Q: The target is a DUF7674 domain-containing protein from Sphingobacterium, possibly just one domain of it.

Target sequence: MKPLEEIDVFIFDTLTGILFDKVPEYKKIVEMGEDSFFSDRSTYLFMNEFATYLGGQIVADRTSPFVESSFDYINYIGQSHNCEIINIVHVGILEILYTEEGVDREWVKMNLSEKLQPYFKAWSNYYR

Starting nanobody: EVQLVESGGGLVQAGGSLRLSCVASGITVSETVLAWYRQPPGNERDWVATIVRDSTYYADSVKGRFTVSRDNAKNTLYLQMNSLEPEDTATYYCWDFLSNIWGQGTLVTVSS

Folding the sequences together gives this model.
């Protein structure tokens, strides 16, 4: 199995491809920025930005198609057997959703897959 | 029990073409996310292309020259490589996102 540094570089592009396929509205948002988000050092930052935007959308309308598709994405990539992908979900997405102001943690947990719920709940050890 | 087997690699002159195949078992290629990666000699593994349902995504270095496709009846993913350059020399790997299974690789050598 390949070292972690290879995983950080190589899996980012596949993760963004899946995101843009499942949540095409977010693709438009990223493209409007005109900045390159896609450097190897930005995998966690990219997911933090996605999760922050999602948190705002949850507060605004948690029943919107964007929010539904975003949870479909999160739950889908969380099925991967790749440990770095799971860590990106845990640290890159779920921590942000757990700490985002105004976001209902119980509602988020109920919309996560059974596999991901423990990763989300674990943040209670670090945050009130 | 997921297996991916690449084939179709070989020696080719610059400007030439090759088509790589990745035969899958234990998964259905139309229902999963698959990607091609390559590892040049002495270097790290680089992303080449990903297919997600009907969407395809390519590294900048191969856009316009490489095309990923699949044949659902044969449960096979293809990489059509055109206008090959010596920098395309690498072992090419097929990868299944969900299972995190890699194939054994197939060597492509592009001579100048």
């Amino acid at each position: 199995m390949k070292p972690l540094e290879e995983i950080d570089v190589f899996i980012f592009d596949t993760l963004t491809g899946i995101l843009f396929d499942k949540v095409p509205e977010y693709k438009k948002i990223v493209e409007m920025g005109e900045d390159s988000f896609f450097s190897d050092r930005s995998t966690y930052l990219f997911m933090n930005e996605f999760a922050t935007y999602l948190g705002g959308q949850i507060v605004a309308d948690r029943t919107s198609p964007f929010v539904e598709s975003s949870f479909d994405y999160i739950n889908y990539i969380g099925q991967s057997h790749n440990c770095e992908i799971i860590n990106i979900v845990h640290v890159g997405i779920l921590e942000i959703l757990y700490t985002e102001e105004g976001v209902d943690r119980e509602w988020v947990k109920m919309n996560l897959s059974e596999k991901l719920q423990p990763y989300f709940k674990a943040w209670s050890n670090y945050y009130r | 029990e997921v297996q991916l087997v690449e084939s179709g690699g070989g020696l080719v002159q610059a400007g030439g073409s090759l088509r790589l195949s990745c035969v899958a078992s234990g998964i259905t290629v139309s229902e999963t996310v698959l990607a091609w990666y390559r590892q040049p000699p002495g270097n790290e593994r680089d992303w080449v292309a990903t297919i997600v349902r009907d969407s395809t995504y390519y590294a900048d270095s191969v856009k316009g020259r490489f095309t990923v496709s699949r044949d659902n009846a044969k449960n096979t993913l293809y990489l059509q490589m055109n206008s090959l350059e010596p920098e395309d020399t690498a072992t090419y790997y097929c990868w299944d996102f969900l299972s995190n299974i890699w194939g054994q690789g197939t060597l492509v050598t592009v001579s100048s």

A: Every structure and every verdict on binding here comes from computation, not experiment.

Q: With each chain numbered sequentially, what does Leu98Tyr do in the nanobody's CDR3? Leu98 rests against target Tyr76 and Gln79 and shares a backbone hydrogen bond with His81.

A: The mutant is predicted to bind far worse than the starting design, which remains the incumbent. Tyr98 keeps Gln79 and the backbone bond but loses Tyr76, and the nanobody's Phe97 loses target Thr14. A long, flat ring probably fits poorly where branched leucine sits.

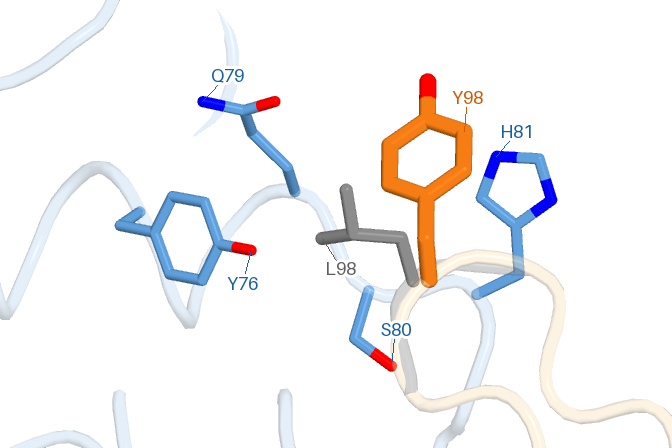
Leu98Tyr beside target Tyr76, Gln79, Ser80 and His81, with the old side chain gray, the new one orange and target residues blue. Throughout, dashed lines are the polar contacts of just the one model drawn; the text counts only contacts that most of the models share.

Q: What about Thr50Gly with Tyr57Pro, in CDR2? Thr50 hydrogen-bonds to target Thr14, and Tyr57 lies against Gly17.

A: The predicted effect is negative, so neither is kept. Both original contacts vanish, with Pro57 now meeting target Phe10 and Gly50 only grazing it. Losing a hydroxyl and an aromatic surface could each matter, and their shares cannot be separated.

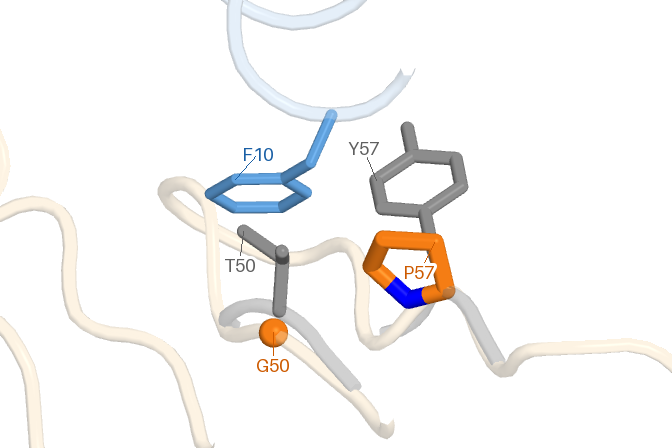
Thr50Gly and Tyr57Pro near target Phe10, with the old binder laid onto the new pose.

Q: And Leu98Ser, putting a small polar residue where leucine meets target Tyr76 and Gln79?

A: It is predicted to bind far worse than the incumbent, and cannot be placed reliably on the target. Serine presumably offers too little nonpolar surface to replace leucine.

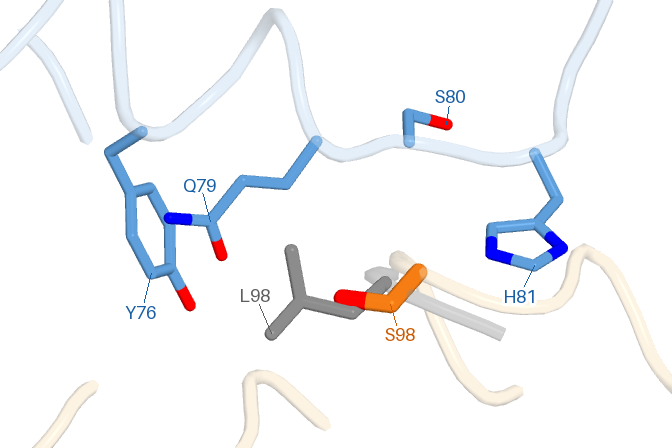
Leu98Ser with target Tyr76, Gln79, Ser80 and His81.

Q: In CDR2, Arg53 forms a salt bridge with target Asp21 but also sits near the positive Lys22. How does Arg53Gln fare?

A: The predicted effect is about neutral, and the incumbent stays. Gln53 only brushes Asp21, while the nanobody's Tyr57 gains contact with it. Losing an attraction and a repulsion together may roughly cancel.

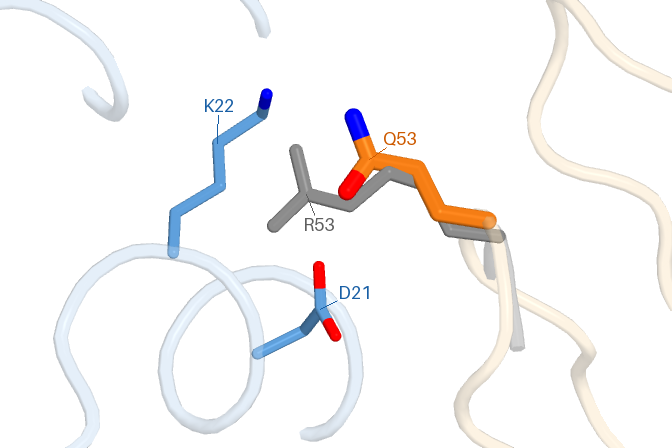
Arg53Gln beside target Asp21 and Lys22.

Q: What if Arg53Asp reverses the charge next to target Asp21 and Lys22?

A: Predicted binding is about the same, so Arg53 stays. Asp53 lies near the like-charged Asp21, and the backbone of the nanobody's Val33 gains a hydrogen bond to target Tyr76. With both charges nearby, this spot seems to favor neither strongly.

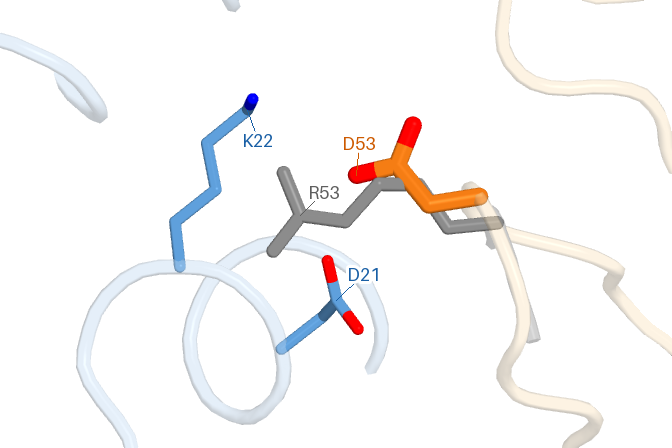
Arg53Asp beside target Asp21 and Lys22.

Q: How about Thr50Pro, which removes the hydroxyl that bonds to target Thr14?

A: This mutant is predicted to bind worse and is dropped. Pro50 makes only glancing contact with target Asp13, and the nanobody's framework Tyr37 loses its hydrogen bond to the backbone of target Phe10. Proline may distort the strand as well as forfeiting threonine's bond.

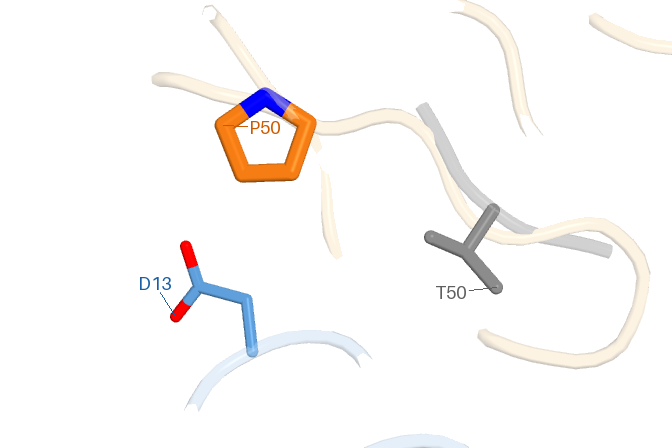
Thr50Pro near target Asp13, with the old binder laid onto the new pose.

Q: Val52, in CDR2, touches target Ile18 and Asp21. What follows from Val52Ala?

A: The predicted effect is roughly nil, leaving the incumbent in place. Ala52 keeps Asp21 but loses Ile18, and Arg53's salt bridge goes. New contacts from the nanobody's Ser55 to target Asp21, and from Tyr57 to target Phe20, may compensate.

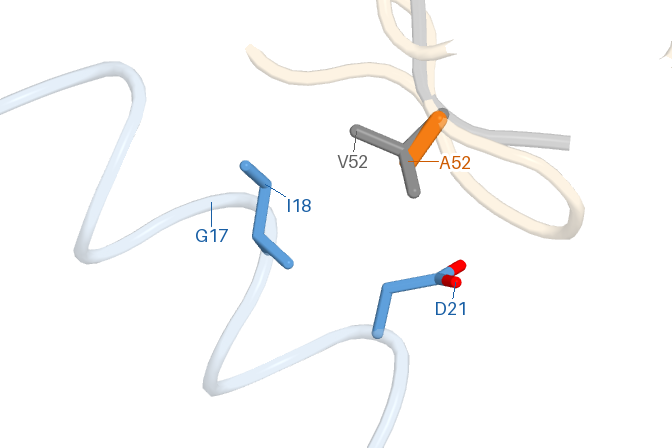
Val52Ala with target Gly17, Ile18 and Asp21.

Q: In CDR3, Asn100 sits against a target loop at His81 and Asn82, hydrogen-bonding to the latter. What does Asn100Arg do?

A: The predicted effect is strongly negative, and the substitution is discarded. No dependable binding arrangement emerges. Arginine's length, its positive charge or both may be unsuited to this loop.

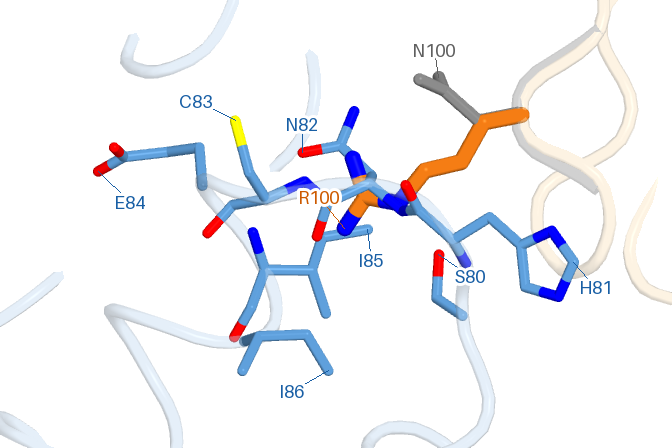
Asn100Arg laid onto the earlier design's pose, with target residues Ser80 through Ile86.

Q: And Asn100Asp, at that same contact with target His81 and Asn82?

A: It is predicted to bind better and becomes the incumbent. Asp100 keeps both contacts and the hydrogen bond, so these do not explain the gain. A carboxylate might accept that bond more strongly while preserving asparagine's shape.

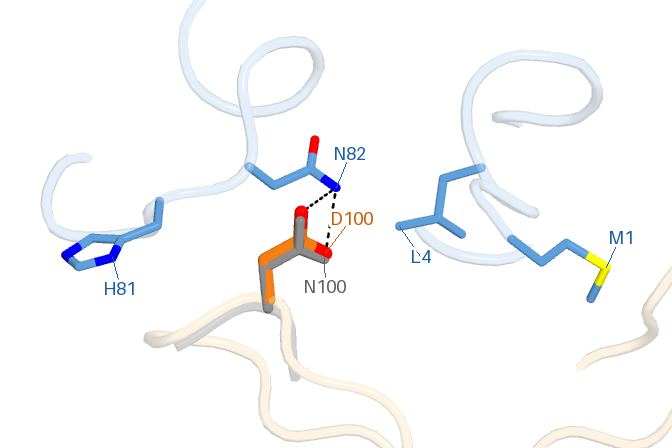
Asn100Asp with target Met1, Leu4, His81 and Asn82.

Q: With Asp100 in place, what does Leu98Ala do to the leucine's hold on target Tyr76 and Gln79?

A: The mutant is predicted to bind far worse, with no trustworthy pose, so leucine stays. Taken with tyrosine and serine, this suggests the site needs leucine's size and shape as well as its nonpolar character.

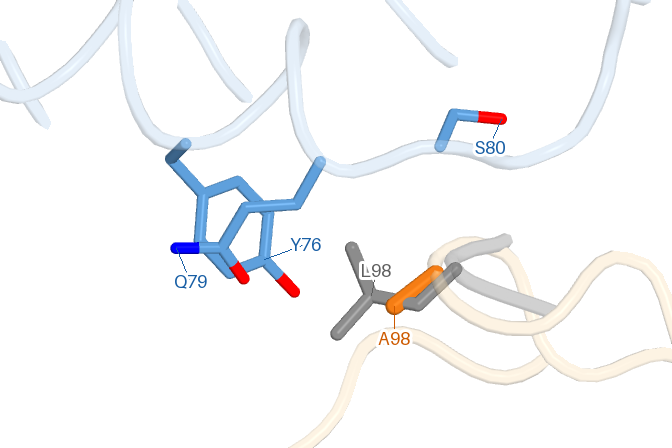
Leu98Ala with target Tyr76, Gln79 and Ser80.

Q: Tyr57 lies over Gly17 in a target helix. What happens with Tyr57Trp?

A: The predicted effect is positive, and Trp57 joins Asp100 in the incumbent. It still covers Gly17, hydrogen-bonds to that residue's backbone, and reaches target Phe20 and Lys27. Glycine's lack of a side chain probably lets the broad indole lie close to the helix, with its NH available as a donor.

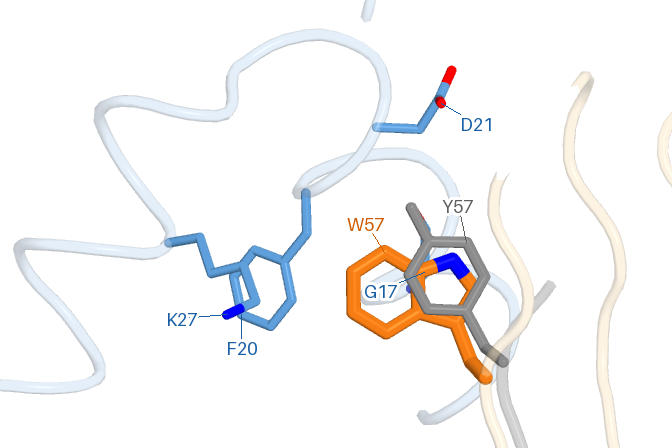
Tyr57Trp with target Gly17, Phe20, Asp21 and Lys27.

Q: What about Arg53Gly with Ser99Phe? Arg53 pairs with target Asp21, while Ser99, in CDR3, only skims His81.

A: Together they are predicted to bind far worse, and both are dropped. Gly53 has no lasting target contact, Phe99 leans on His81, and Phe97 loses target Thr14. Since other replacements for Arg53 are tolerated, the salt bridge is an unlikely sole cause. Glycine could loosen CDR2, or phenylalanine could disturb CDR3.

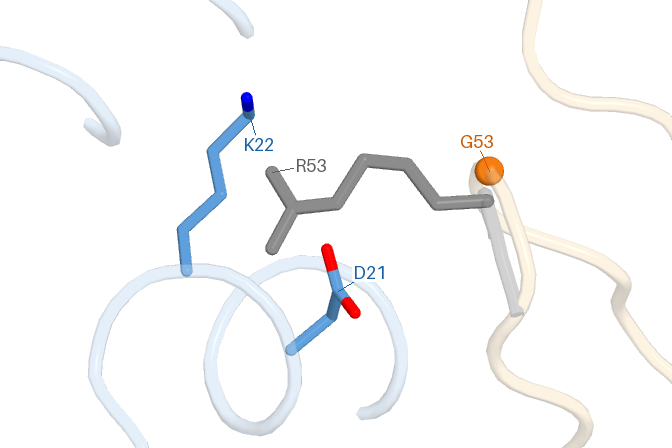
Arg53Gly beside target Asp21 and Lys22.

Q: Val33, in CDR1, contacts target Ile18 and Tyr76, and Arg53 faces Asp21 and Lys22. How does Val33Thr with Arg53Asp fare?

A: This pair is predicted to bind better, and both enter the incumbent. Thr33 retains Ile18 and hydrogen-bonds to Tyr76 through side chain and backbone. Asp53 forms a salt bridge with Lys22, though it also touches the like-charged Asp21. Arg53Asp alone is neutral in the starting design, which hints at a role for threonine's hydroxyl, but Val33Thr is never isolated.

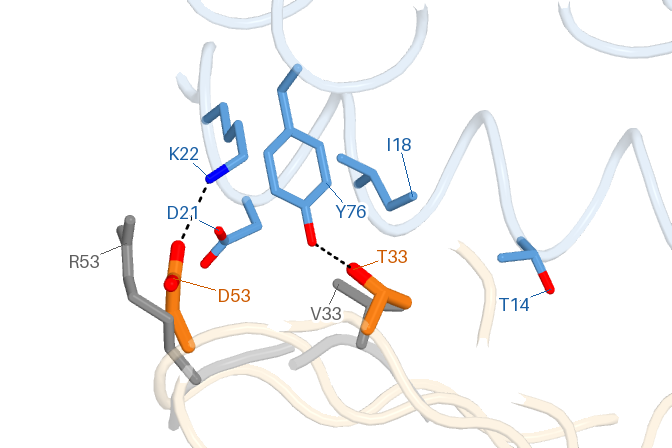
Val33Thr and Arg53Asp with target Thr14, Ile18, Asp21, Lys22 and Tyr76.

Q: What of Glu31Asp with Asp100Asn? Glu31, in CDR1, hardly reaches target Tyr76, and Asp100 meets His81 and Asn82.

A: Predicted binding is essentially unchanged, so the incumbent stands. Asp31 stays marginal, and Asn100 makes the same contacts as aspartate. Aspartate's earlier advantage may depend on the surrounding design, or Glu31Asp may offset its loss.

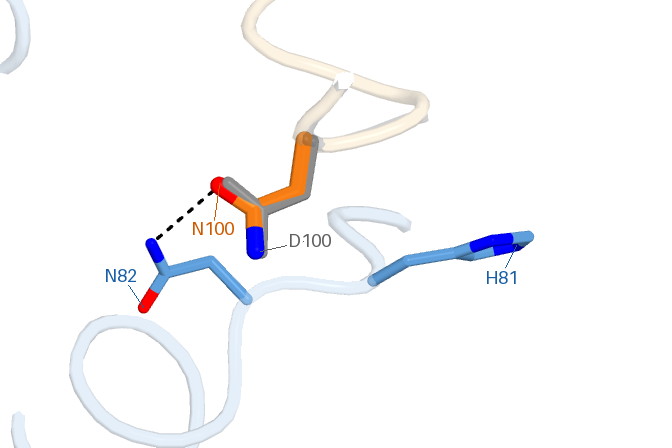
Asp100Asn beside target His81 and Asn82.

Q: And Asp100Pro, replacing the side chain that hydrogen-bonds to target Asn82?

A: The predicted effect is strongly negative, and Asp100 stays. The complex cannot be modelled with confidence. Proline lacks a polar side chain for Asn82 and may force CDR3 into an unsuitable shape.

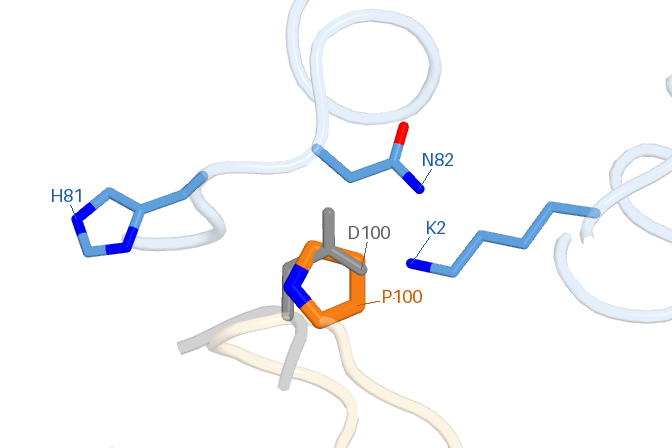
Asp100Pro with target Lys2, His81 and Asn82.

Q: How do Thr33Ile and Ser99Thr do together? Thr33 touches target Ile18 and bonds to Tyr76, while Ser99 is at the edge of His81.

A: They are predicted to bind far worse and are not kept. Ile33 touches Ile18 and Tyr76 without the hydrogen bonds, and Trp57 loses its bond to target Gly17. Thr99 remains peripheral. Isoleucine's bulk and missing hydroxyl are plausible causes, though Thr99 could also alter the loop.

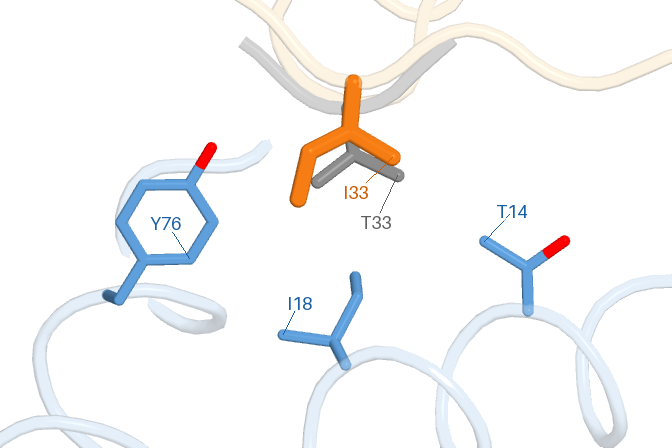
Thr33Ile with target Thr14, Ile18 and Tyr76.

Q: Phe97, in CDR3, nestles among target Thr14, Leu15, Ile18, Tyr76, Ile77, Ser80 and Ile85, and its backbone hydrogen-bonds to Ser80. What does Phe97Asp do?

A: It is predicted to bind far worse and yields no reliable pose, so Phe97 stays. Aspartate would leave this largely hydrophobic pocket underfilled and bury a charge, both likely to be costly.

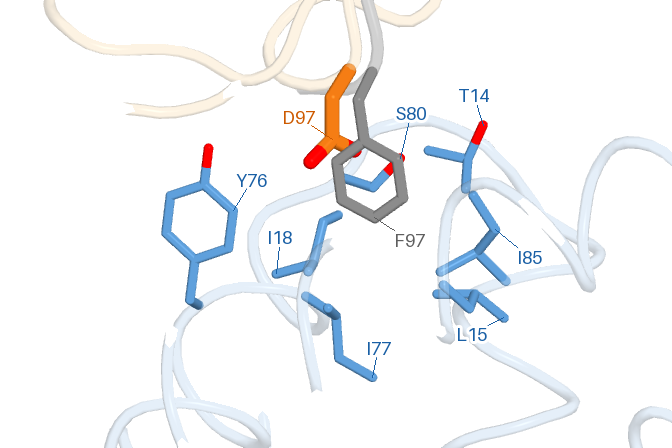
Phe97Asp laid onto the earlier design's pose, among target Thr14, Leu15, Ile18, Tyr76, Ile77, Ser80 and Ile85.

Q: What about Ser55Thr with Asp100Tyr? Ser55, in CDR2, hydrogen-bonds to target Asp21, and Asp100 to Asn82.

A: The predicted effect is strongly negative, and the incumbent holds. Thr55 keeps serine's contacts, but Tyr100 gives up His81 and the hydrogen bond, lying against Asn82 and Ile85. The nanobody shifts, breaking Tyr37's bonds to target Phe10 and Thr14 and Trp47's contact with Asp13. The bulky tyrosine is the likelier cause, although it is not isolated.

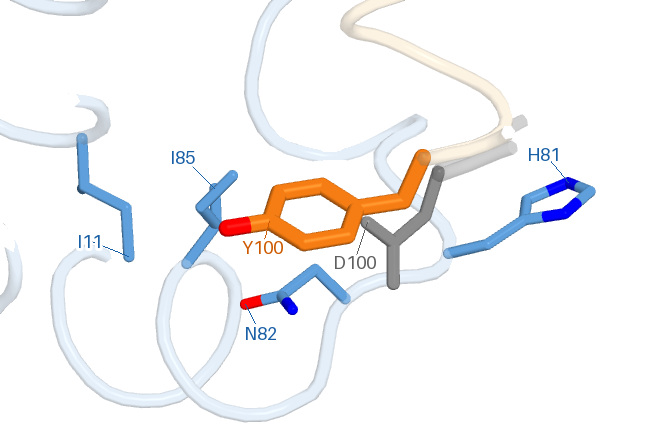
Asp100Tyr with target Ile11, His81, Asn82 and Ile85.

Q: And Thr33Ile with Phe97Tyr? Thr33 bonds to target Tyr76, and Phe97 fills the pocket beside it.

A: The mutant is predicted to bind far worse, with no credible placement, and is dropped. Tyrosine's hydroxyl may crowd the pocket, but Thr33Ile also appears in another poorly faring pair, so either could be responsible.

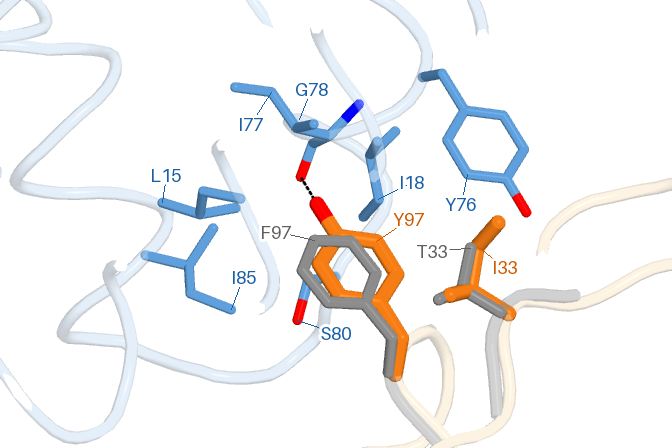
Phe97Tyr and Thr33Ile with target Leu15, Ile18, Tyr76, Ile77, Gly78, Ser80 and Ile85.

Q: Which design comes out best overall?

A: The incumbent carrying Val33Thr, Arg53Asp, Tyr57Trp and Asn100Asp. It is predicted to bind far better than the start, with a confidently modelled interface.

Its sequence: EVQLVESGGGLVQAGGSLRLSCVASGITVSETTLAWYRQPPGNERDWVATIVDDSTWYADSVKGRFTVSRDNAKNTLYLQMNSLEPEDTATYYCWDFLSDIWGQGTLVTVSS

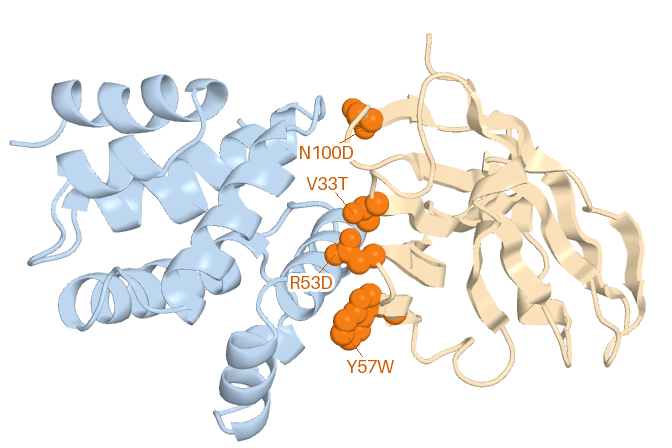
The whole final complex, with the target pale blue, the binder pale orange and side chains that differ from the start as orange spheres.

Q: What does this target want from a binder?

A: In CDR3, the predictions favor phenylalanine at 97 for the hydrophobic pocket, leucine at 98 against target Tyr76 and Gln79, and a short hydrogen-bonding residue at 100, aspartate or asparagine, for Asn82.

Along the target's helices, they favor tryptophan at 57 over Gly17, threonine at 50 for Thr14 and, as a pair, threonine at 33 and aspartate at 53. The nanobody's Tyr37, Trp47 and Trp95 also make contact but are never varied. Position 52 tolerates alanine, and 53 accepts either charge or glutamine.

The predictions disfavor a buried charge at 97, smaller residues or tyrosine at 98, arginine or proline at 100, and proline at 50. Isoleucine at 33, tyrosine at 97 or 100, and changes at 99 are also suspect, though seen only in combinations.